# Fitting a minibinder to a fish SH2 domain

The target is an SH2 domain-containing protein from Cyprinoidei, the carps and their relatives. The binding site runs along a β-strand of the target and takes in the neighboring loops and part of a helix. The binder has 63 residues, and its third strand pairs with that target strand through backbone hydrogen bonds.

Target sequence: MVLFFYTKDLDPQWYMGQISREEAKVSLRRVNKDGTFLVRDSSTGCTEQPYTLMVLHQQRVYNIQIRFLGNKGGYSLGSGLNGIENFSSVMDMIMHHYKTPLLLIDGIQRGGRPQRQCCLTHPAPSWPT

Starting binder: MEIYYNPNLRQYSIILSSGEVDYVSEESLDRYEELEPEVDPDDVELRAALREAKEDLERRRAQ

Computed backbone of the complex, before any changes:
Amino acid sequence: MVLFFYTKDLDPQWYMGQISREEAKVSLRRVNKDGTFLVRDSSTGCTEQPYTLMVLHQQRVYNIQIRFLGNKGGYSLGSGLNGIENFSSVMDMIMHHYKTPLLLIDGIQRGGRPQRQCCLTHPAPSWPT
Amino acid sequence: MEIYYNPNLRQYSIILSSGEVDYVSEESLDRYEELEPEVDPDDVELRAALREAKEDLERRRAQ
Repeated sequence: MVLFFYTKDLDPQWYMGQISREEAKVSLRRVNKDGTFLVRDSSTGCTEQPYTLMVLHQQRVYNIQIRFLGNKGGYSLGSGLNGIENFSSVMDMIMHHYKTPLLLIDGIQRGGRPQRQCCLTHPAPSWPT
Repeated sequence: MEIYYNPNLRQYSIILSSGEVDYVSEESLDRYEELEPEVDPDDVELRAALREAKEDLERRRAQ
């Protein structure tokens, strides 16, 4: 039985499960630091987009879909320049972005490449305030 | 509300009047009717933005 192997994919320090978008925003704003984040279930529960990563940066909340690409494809984020990195688990994805900034795009970006960059810093559900 | 399309990512950026940002893929918009019941009905701006993004996608595909 490899059940515990799958249940270790989502850490309760940052995974909130089935909560509303508004409740999630309250949790982020309670901490209110750049890189504050959480993962919640997508509102649809769709197998191709099971989770949403929410990140607070410069007073803006970003909602980023976590895509599931099937058993061989793993998980990817739908943000940044191309979102081509795949992760075998959501845990690996989160651990990666503690050290590697998310590329956040707020509109038309061209030549000069003015991009917002933000590492994940504070897991909102578990962070003491 | 502002809506921007990124052809490299096949993704829309929706910027709400509050400053909140949503990234929504073409694949999500193809399933828009599945999203409509799950989006908070009181979030009038987000629902309007998703509808506008879906219409924009349809226009781009018709060209």

All structures and changes in binding described here are computed, not measured. Each mutant is made from the running best, initially the starting binder, and compared with it.

## Loops and charged contacts

The first mutant is R31→F, in a binder loop where the arginine forms a salt bridge with the target's E48. Against the running best, R31→F likely loses on binding. The phenylalanine finds no lasting contact, so the binder seems to give up a charge pair for nothing.

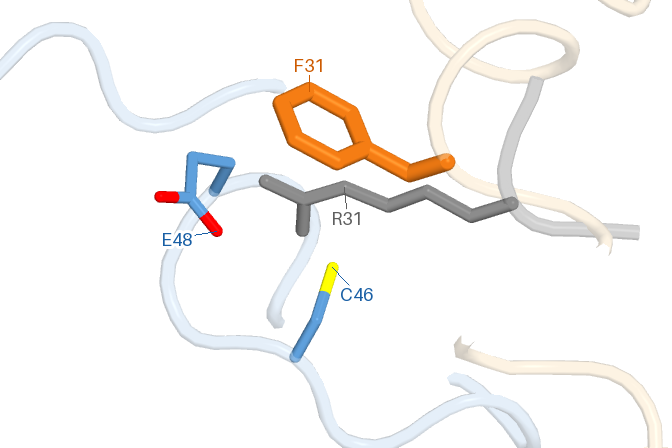
R31→F near the target's C46 and E48, with the old side chain in gray, the new one in orange and target residues in blue. These views use one predicted model apiece and draw its polar contacts as dashes; the text goes by what most predictions agree on, which may be fewer bonds.

Farther along the binder, loop residue E38 rests against the target's S43 and T44. With E38→H, the binder is predicted to bind about as well as before. The histidine touches T44 and hydrogen-bonds to its backbone, apparently an even trade. The running best is unchanged.

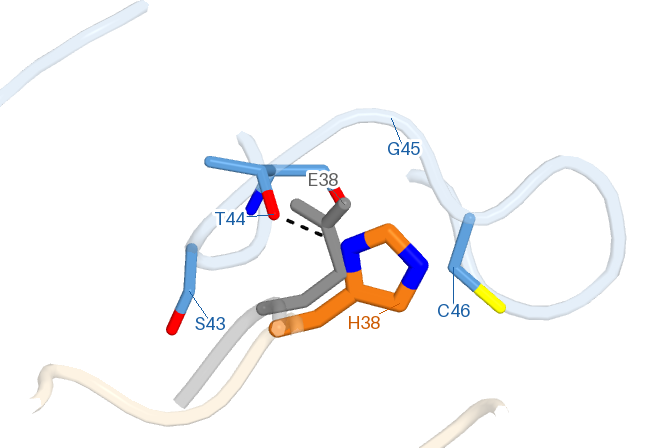
E38→H beside the target's S43 and T44, with the old binder laid onto the new pose.

D22→R reverses a charge on the binder's third strand, where the aspartate forms a salt bridge with the target's R21 and a hydrogen bond with its N63. For predicted binding, the substitution is highly detrimental. The arginine still touches N63 but sits near the target's positive R21 and R40. Repulsion probably adds to the cost of the lost bonds, and a new salt bridge from binder D43 to target R21 does not compensate.

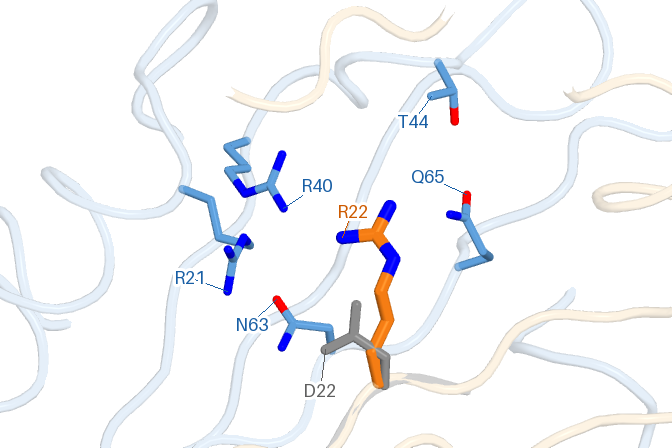
D22→R among the target's R21, R40 and N63.

The next mutant combines R31→K, at the salt bridge to the target's E48, with L46→M, at a helix position that only grazes the target's R21. Together they yield a binder predicted to be equivalent to the running best, and neither is kept. The lysine preserves the bridge, and the methionine stays as marginal as the leucine. Set beside the phenylalanine mutant, this suggests that positive charge is what matters at position 31.

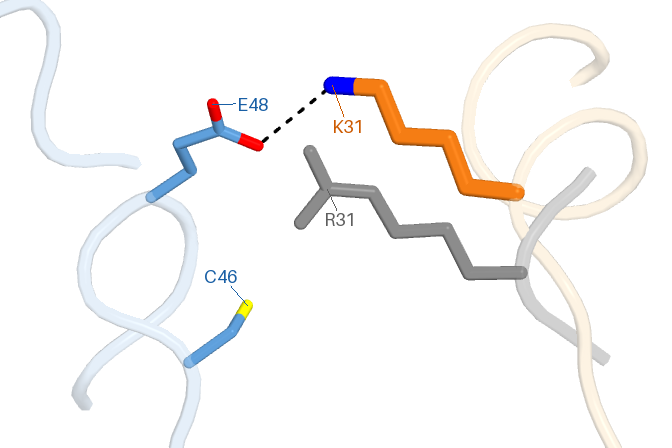
R31→K near the target's C46 and E48.

## The first and third strands

Y4→E and D43→F come as a pair. The binder's Y4, on its first strand, lies against the target's G107 and I108, while its D43 just brushes the target's R21. In this mutant, the predicted bond with the target is weaker than in the running best. The glutamate reaches I108 but not G107, and the phenylalanine settles against R21. A charge may suit that nonpolar patch poorly, or the acid near R21 may be missed; the pair cannot separate these effects.

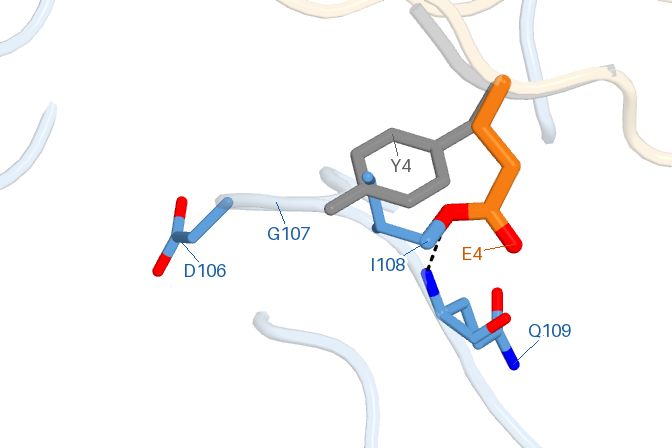
Y4→E beside the target's G107 and I108.

Y4→P replaces the same tyrosine over the target's G107 and I108, this time alone. Against the running best, it likely loses on binding by a wide margin. The proline still touches both residues, but the salt bridge from binder R31 to target E48 disappears. Proline lacks a backbone NH and fits badly within most strands, so it may distort the binder's sheet.

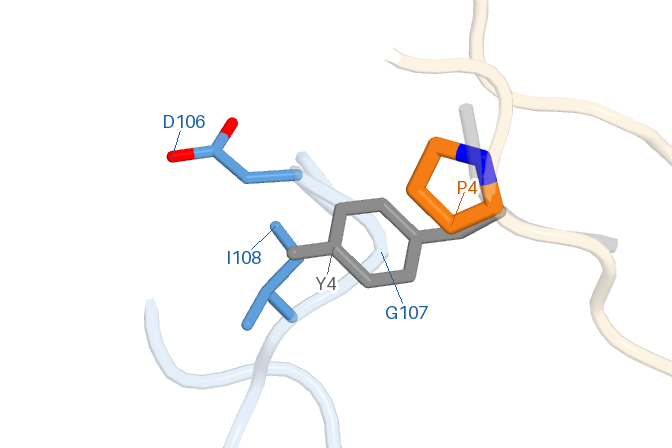
Y4→P beside the target's D106, G107 and I108.

S25→P falls late in the binder's third strand, where the serine has only a glancing contact with the target's Q49. The binder ends up with better predicted binding. The proline ring nestles against the target's Q65, G78 and S79, plausibly filling space the serine left open at a point where the strand can accept a rigid residue. This mutant becomes the running best.

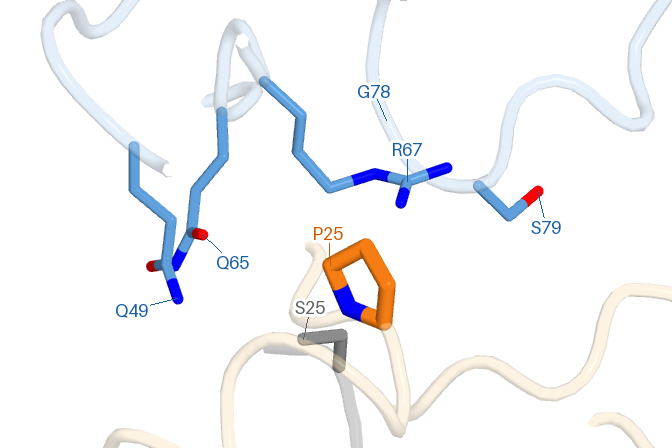
S25→P among the target's Q49, Q65, G78 and S79.

E20→W alters a well-connected residue on the same strand. The glutamate forms salt bridges with the target's R21 and K25, hydrogen-bonds to N63 and touches V61. The substitution is predicted to be strongly detrimental to binding. The tryptophan contacts all of these and the target's M54, but the binder shifts and its D22 loses the bridge to target R21. Added surface seems a poor replacement for complementary charge.

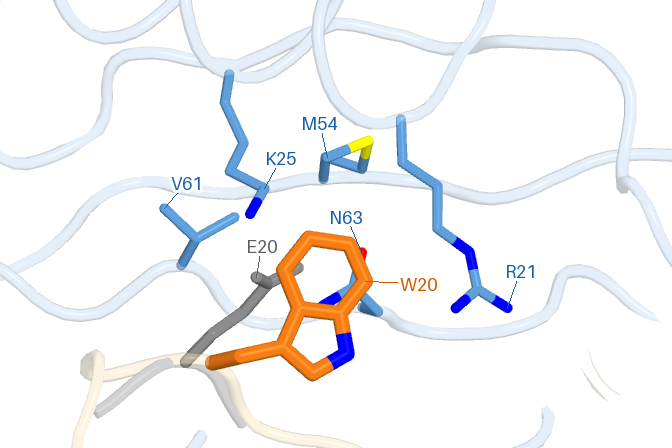
E20→W among the target's R21, K25, M54, V61 and N63.

The next mutant carries E2→R and Y23→Q. The binder's E2 has no stable contact with the target. Its Y23, on the third strand, lies against the target's Y62, I64 and I105 and hydrogen-bonds to the backbone of N63 and I105. The pair yields a binder predicted to be tighter, and both substitutions are carried forward.

The arginine now hydrogen-bonds to the backbone of the target's D106. The glutamine gives up Y62 but retains the hydrogen bonds and the I64 contact, while binder Y4 and S13 gain contacts with target I105. The binder may sit more snugly along this loop, though this mutant alone cannot say which substitution is responsible.

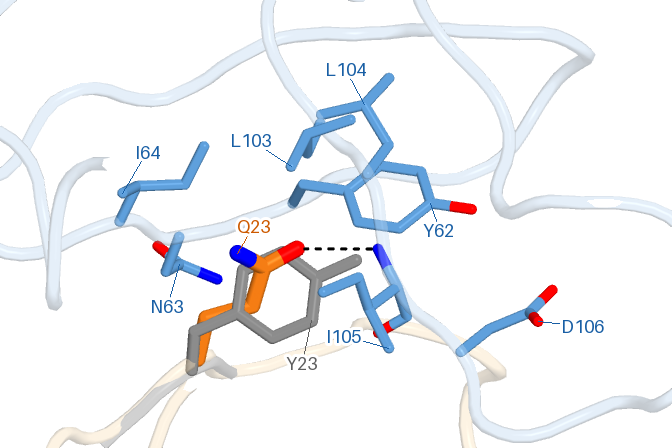
Y23→Q near the target's Y62, N63, I64 and I105.

## The long loop and the binder's sheet

P37→R changes a binder loop residue that has no persistent contact with the target. In this mutant, the bond is predicted to be about as strong as in the running best, which stays in place. The arginine finds no partner either, which probably explains the tie.

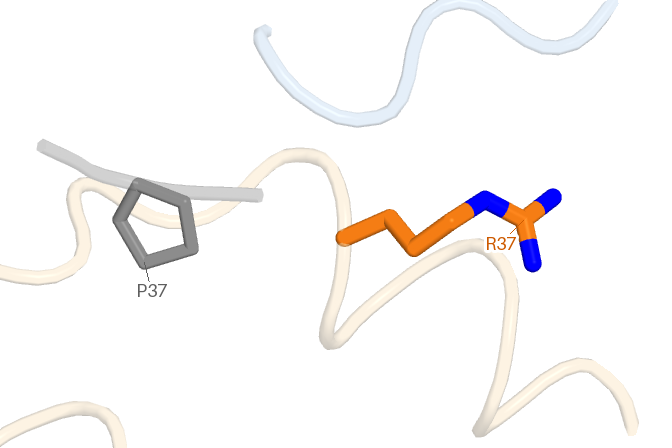
P37→R with the old binder laid onto the new pose and no target residue close enough to be drawn.

Y4→L returns to the binder's first strand, where the tyrosine now lies against the target's I105 and G107. Against the running best, it likely ties on binding and is not kept. The leucine only skims the target's D106 and G107, while binder L9 gains contacts with target G83 and L103. An aromatic ring therefore seems dispensable here, at least when its replacement is nonpolar and suits a strand.

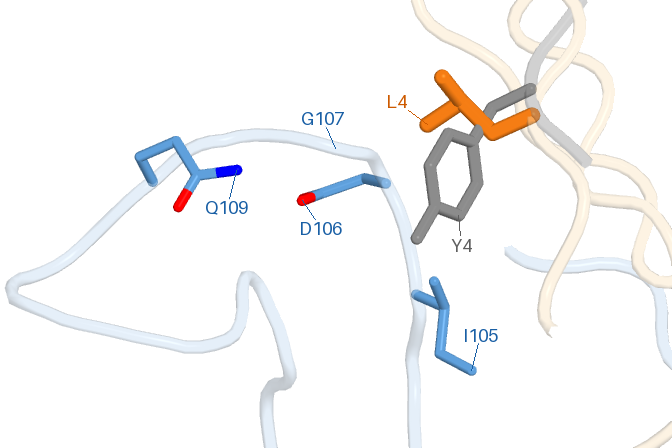
Y4→L beside the target's I105, D106 and G107.

Q11→N is paired with E20→K. The binder's Q11, on its second strand, lightly touches the target's S79 and I105, and its E20 holds the salt bridges to the target's R21 and K25. The binder ends up with far worse predicted binding. The model cannot place it reliably, so there are no new contacts to read. A lysine facing basic residues is the likelier cause, in keeping with the tryptophan result, but the asparagine may contribute.

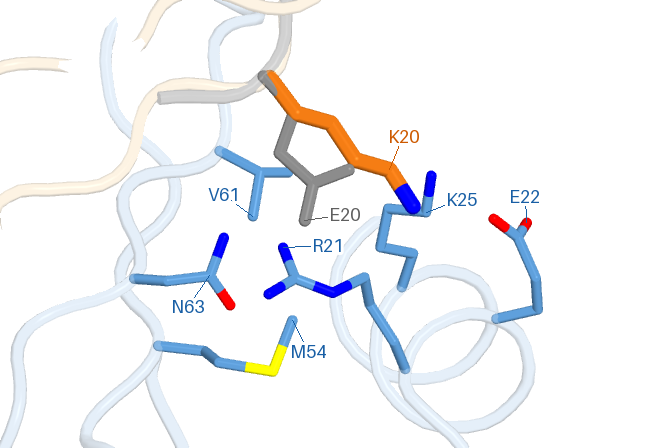
E20→K near the target's R21, E22 and K25, with the mutant laid onto the earlier design's pose.

V21→Y enlarges a residue in the binder's pairing strand. The valine lies against the target's R60 and Y62, and its backbone hydrogen-bonds to V61 and N63. For predicted binding, the change is severely detrimental. Again no trustworthy binding position emerges. One reasonable inference is that the ring is too large for this space and keeps the strands from pairing.

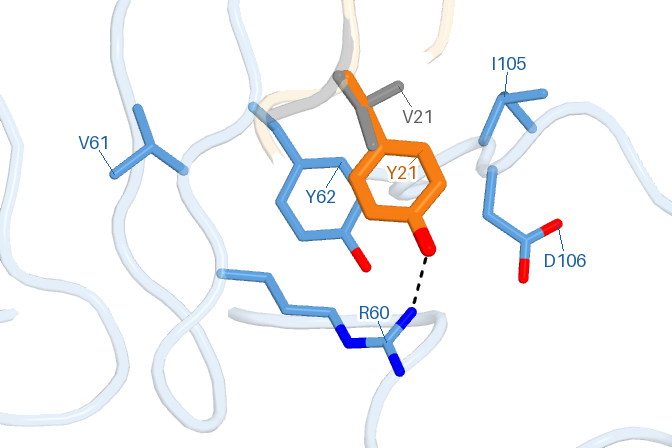
V21→Y near the target's R60, V61 and Y62.

D40→P lies in the binder's long loop, where the aspartate makes no regular contact with the target. Applied to this binder, it yields tighter predicted binding and gives the new running best. The proline does not engage the target either, so local contacts do not explain the gain. It may stiffen the loop and adjust how the binder sits. Elsewhere some contacts are lost, while binder Q23 adds backbone pairing with target Q65 and binder Q11 hydrogen-bonds to the backbone of target L77.

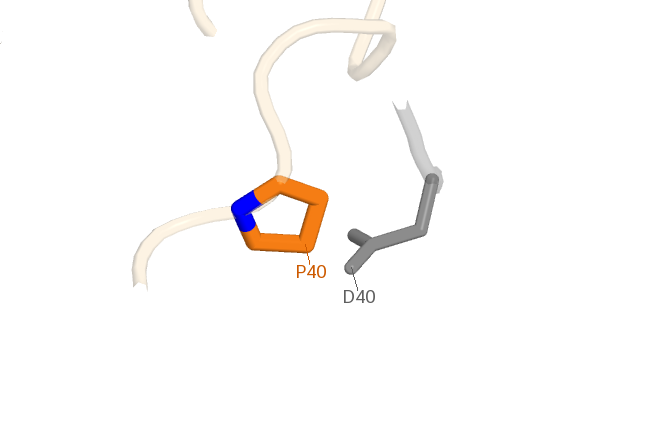
D40→P with the old binder laid onto the new pose and no target residue near enough to be shown.

## Around the target's N63 and I105

D22→H removes the binder aspartate that bridges to the target's R21 and hydrogen-bonds to its N63. In this mutant, the predicted bond is weaker than in the running best. The histidine touches both residues but makes neither of those bonds. The binder shifts, and its Q23 loses the backbone pairing with target Q65, which suggests that the aspartate helps hold the strand in place.

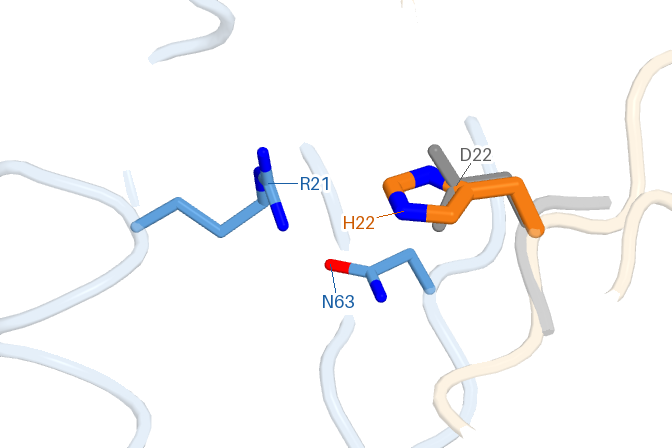
D22→H beside the target's R21 and N63.

I15→T is on the binder's second strand, where the isoleucine rests against the target's D106. Against the running best, it likely loses on binding. The threonine instead hydrogen-bonds to the backbone of the target's G107 and touches I108, while binder V21 loses contact with target R60. The new polar bond apparently does not repay the loss of the larger nonpolar side chain.

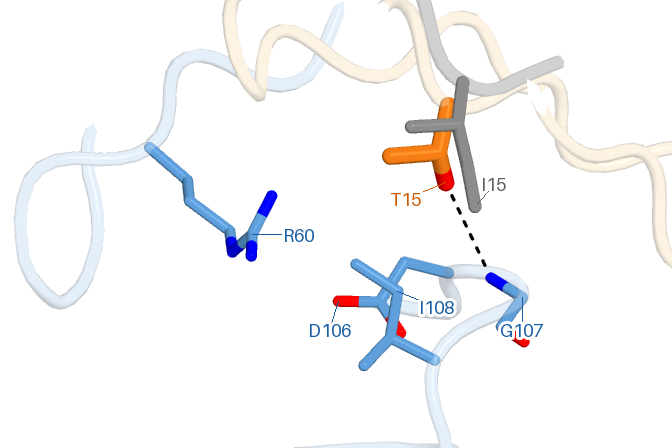
I15→T near the target's R60, D106, G107 and I108.

Q23→Y restores the binder's original tyrosine. The glutamine touches the target's I64 and I105, hydrogen-bonds to the I105 backbone and pairs through its own backbone with N63 and Q65. With the tyrosine back, the binder ends up with worse predicted binding. The ring regains the target's Y62, but the pairing with Q65 is lost, perhaps because the bulk holds the strands apart. Since R2 remains in the binder, this mutant shows that the glutamine has value of its own in this design.

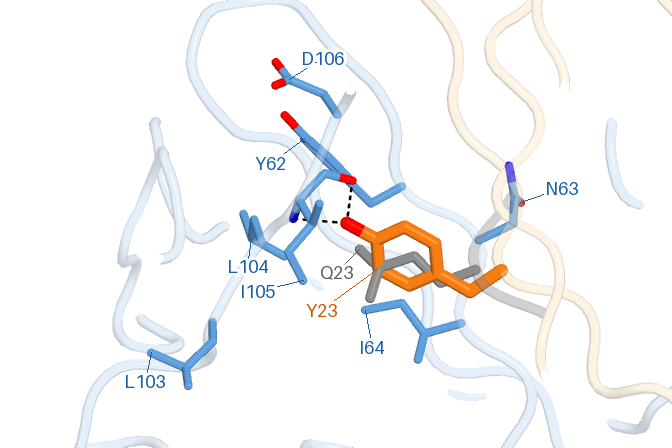
Q23→Y near the target's Y62, N63, I64 and I105.

D22→A trims away the binder carboxylate that engages the target's R21 and N63. The substitution is predicted to be highly detrimental to binding. The alanine scarcely reaches N63, the binder shifts, and its E27 loses a salt bridge to target R67. Alanine brings neither bulk nor positive charge, so the missing carboxylate is probably the common thread among the substitutions at position 22.

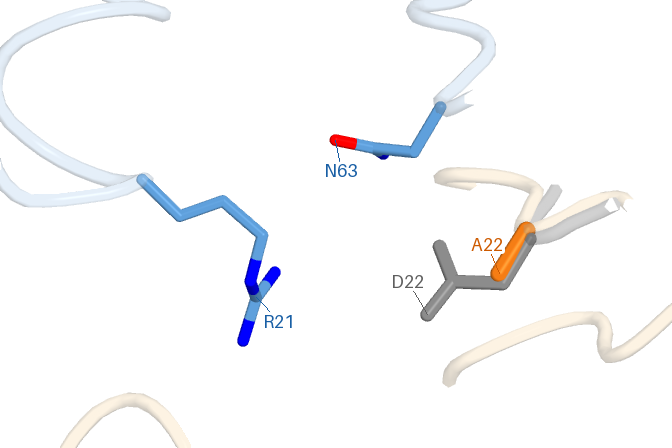
D22→A beside the target's R21 and N63.

## What the target wants

The best design overall carries E2→R, Y23→Q, S25→P and D40→P. It is predicted to bind far better than the starting binder, and its interface is modelled with confidence.

Final binder: MRIYYNPNLRQYSIILSSGEVDQVPEESLDRYEELEPEVPPDDVELRAALREAKEDLERRRAQ

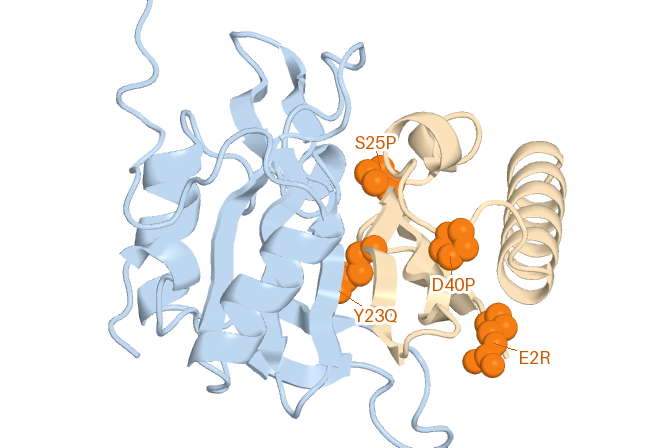
The final complex, with the target in pale blue, the binder in pale orange and the side chains that differ from the start as orange spheres.

The predictions favor an interface carried by binder positions 20 to 25, paired along the target's strand from V61 to Q65. Positions 20 and 22 call for acids, which face the target's R21, K25 and N63. In the final model, binder E36 extends this pattern by bridging to the target's R21 and R40. Position 21 suits a compact side chain such as valine, position 23 prefers glutamine to tyrosine, and position 25 benefits from a proline against the target's Q65.

Around this core, the predictions favor arginine or lysine at binder position 31, opposite the target's E48, and isoleucine over threonine at 15. Position 4 accepts tyrosine or leucine. Proline at 40 appears to help indirectly, whereas the separate contribution of arginine at 2 is unknown.

The changes to avoid, on these predictions, are removing or reversing the charge at binder positions 20 and 22, removing it at 31, crowding position 21 with a large ring, and putting proline into the first strand at position 4.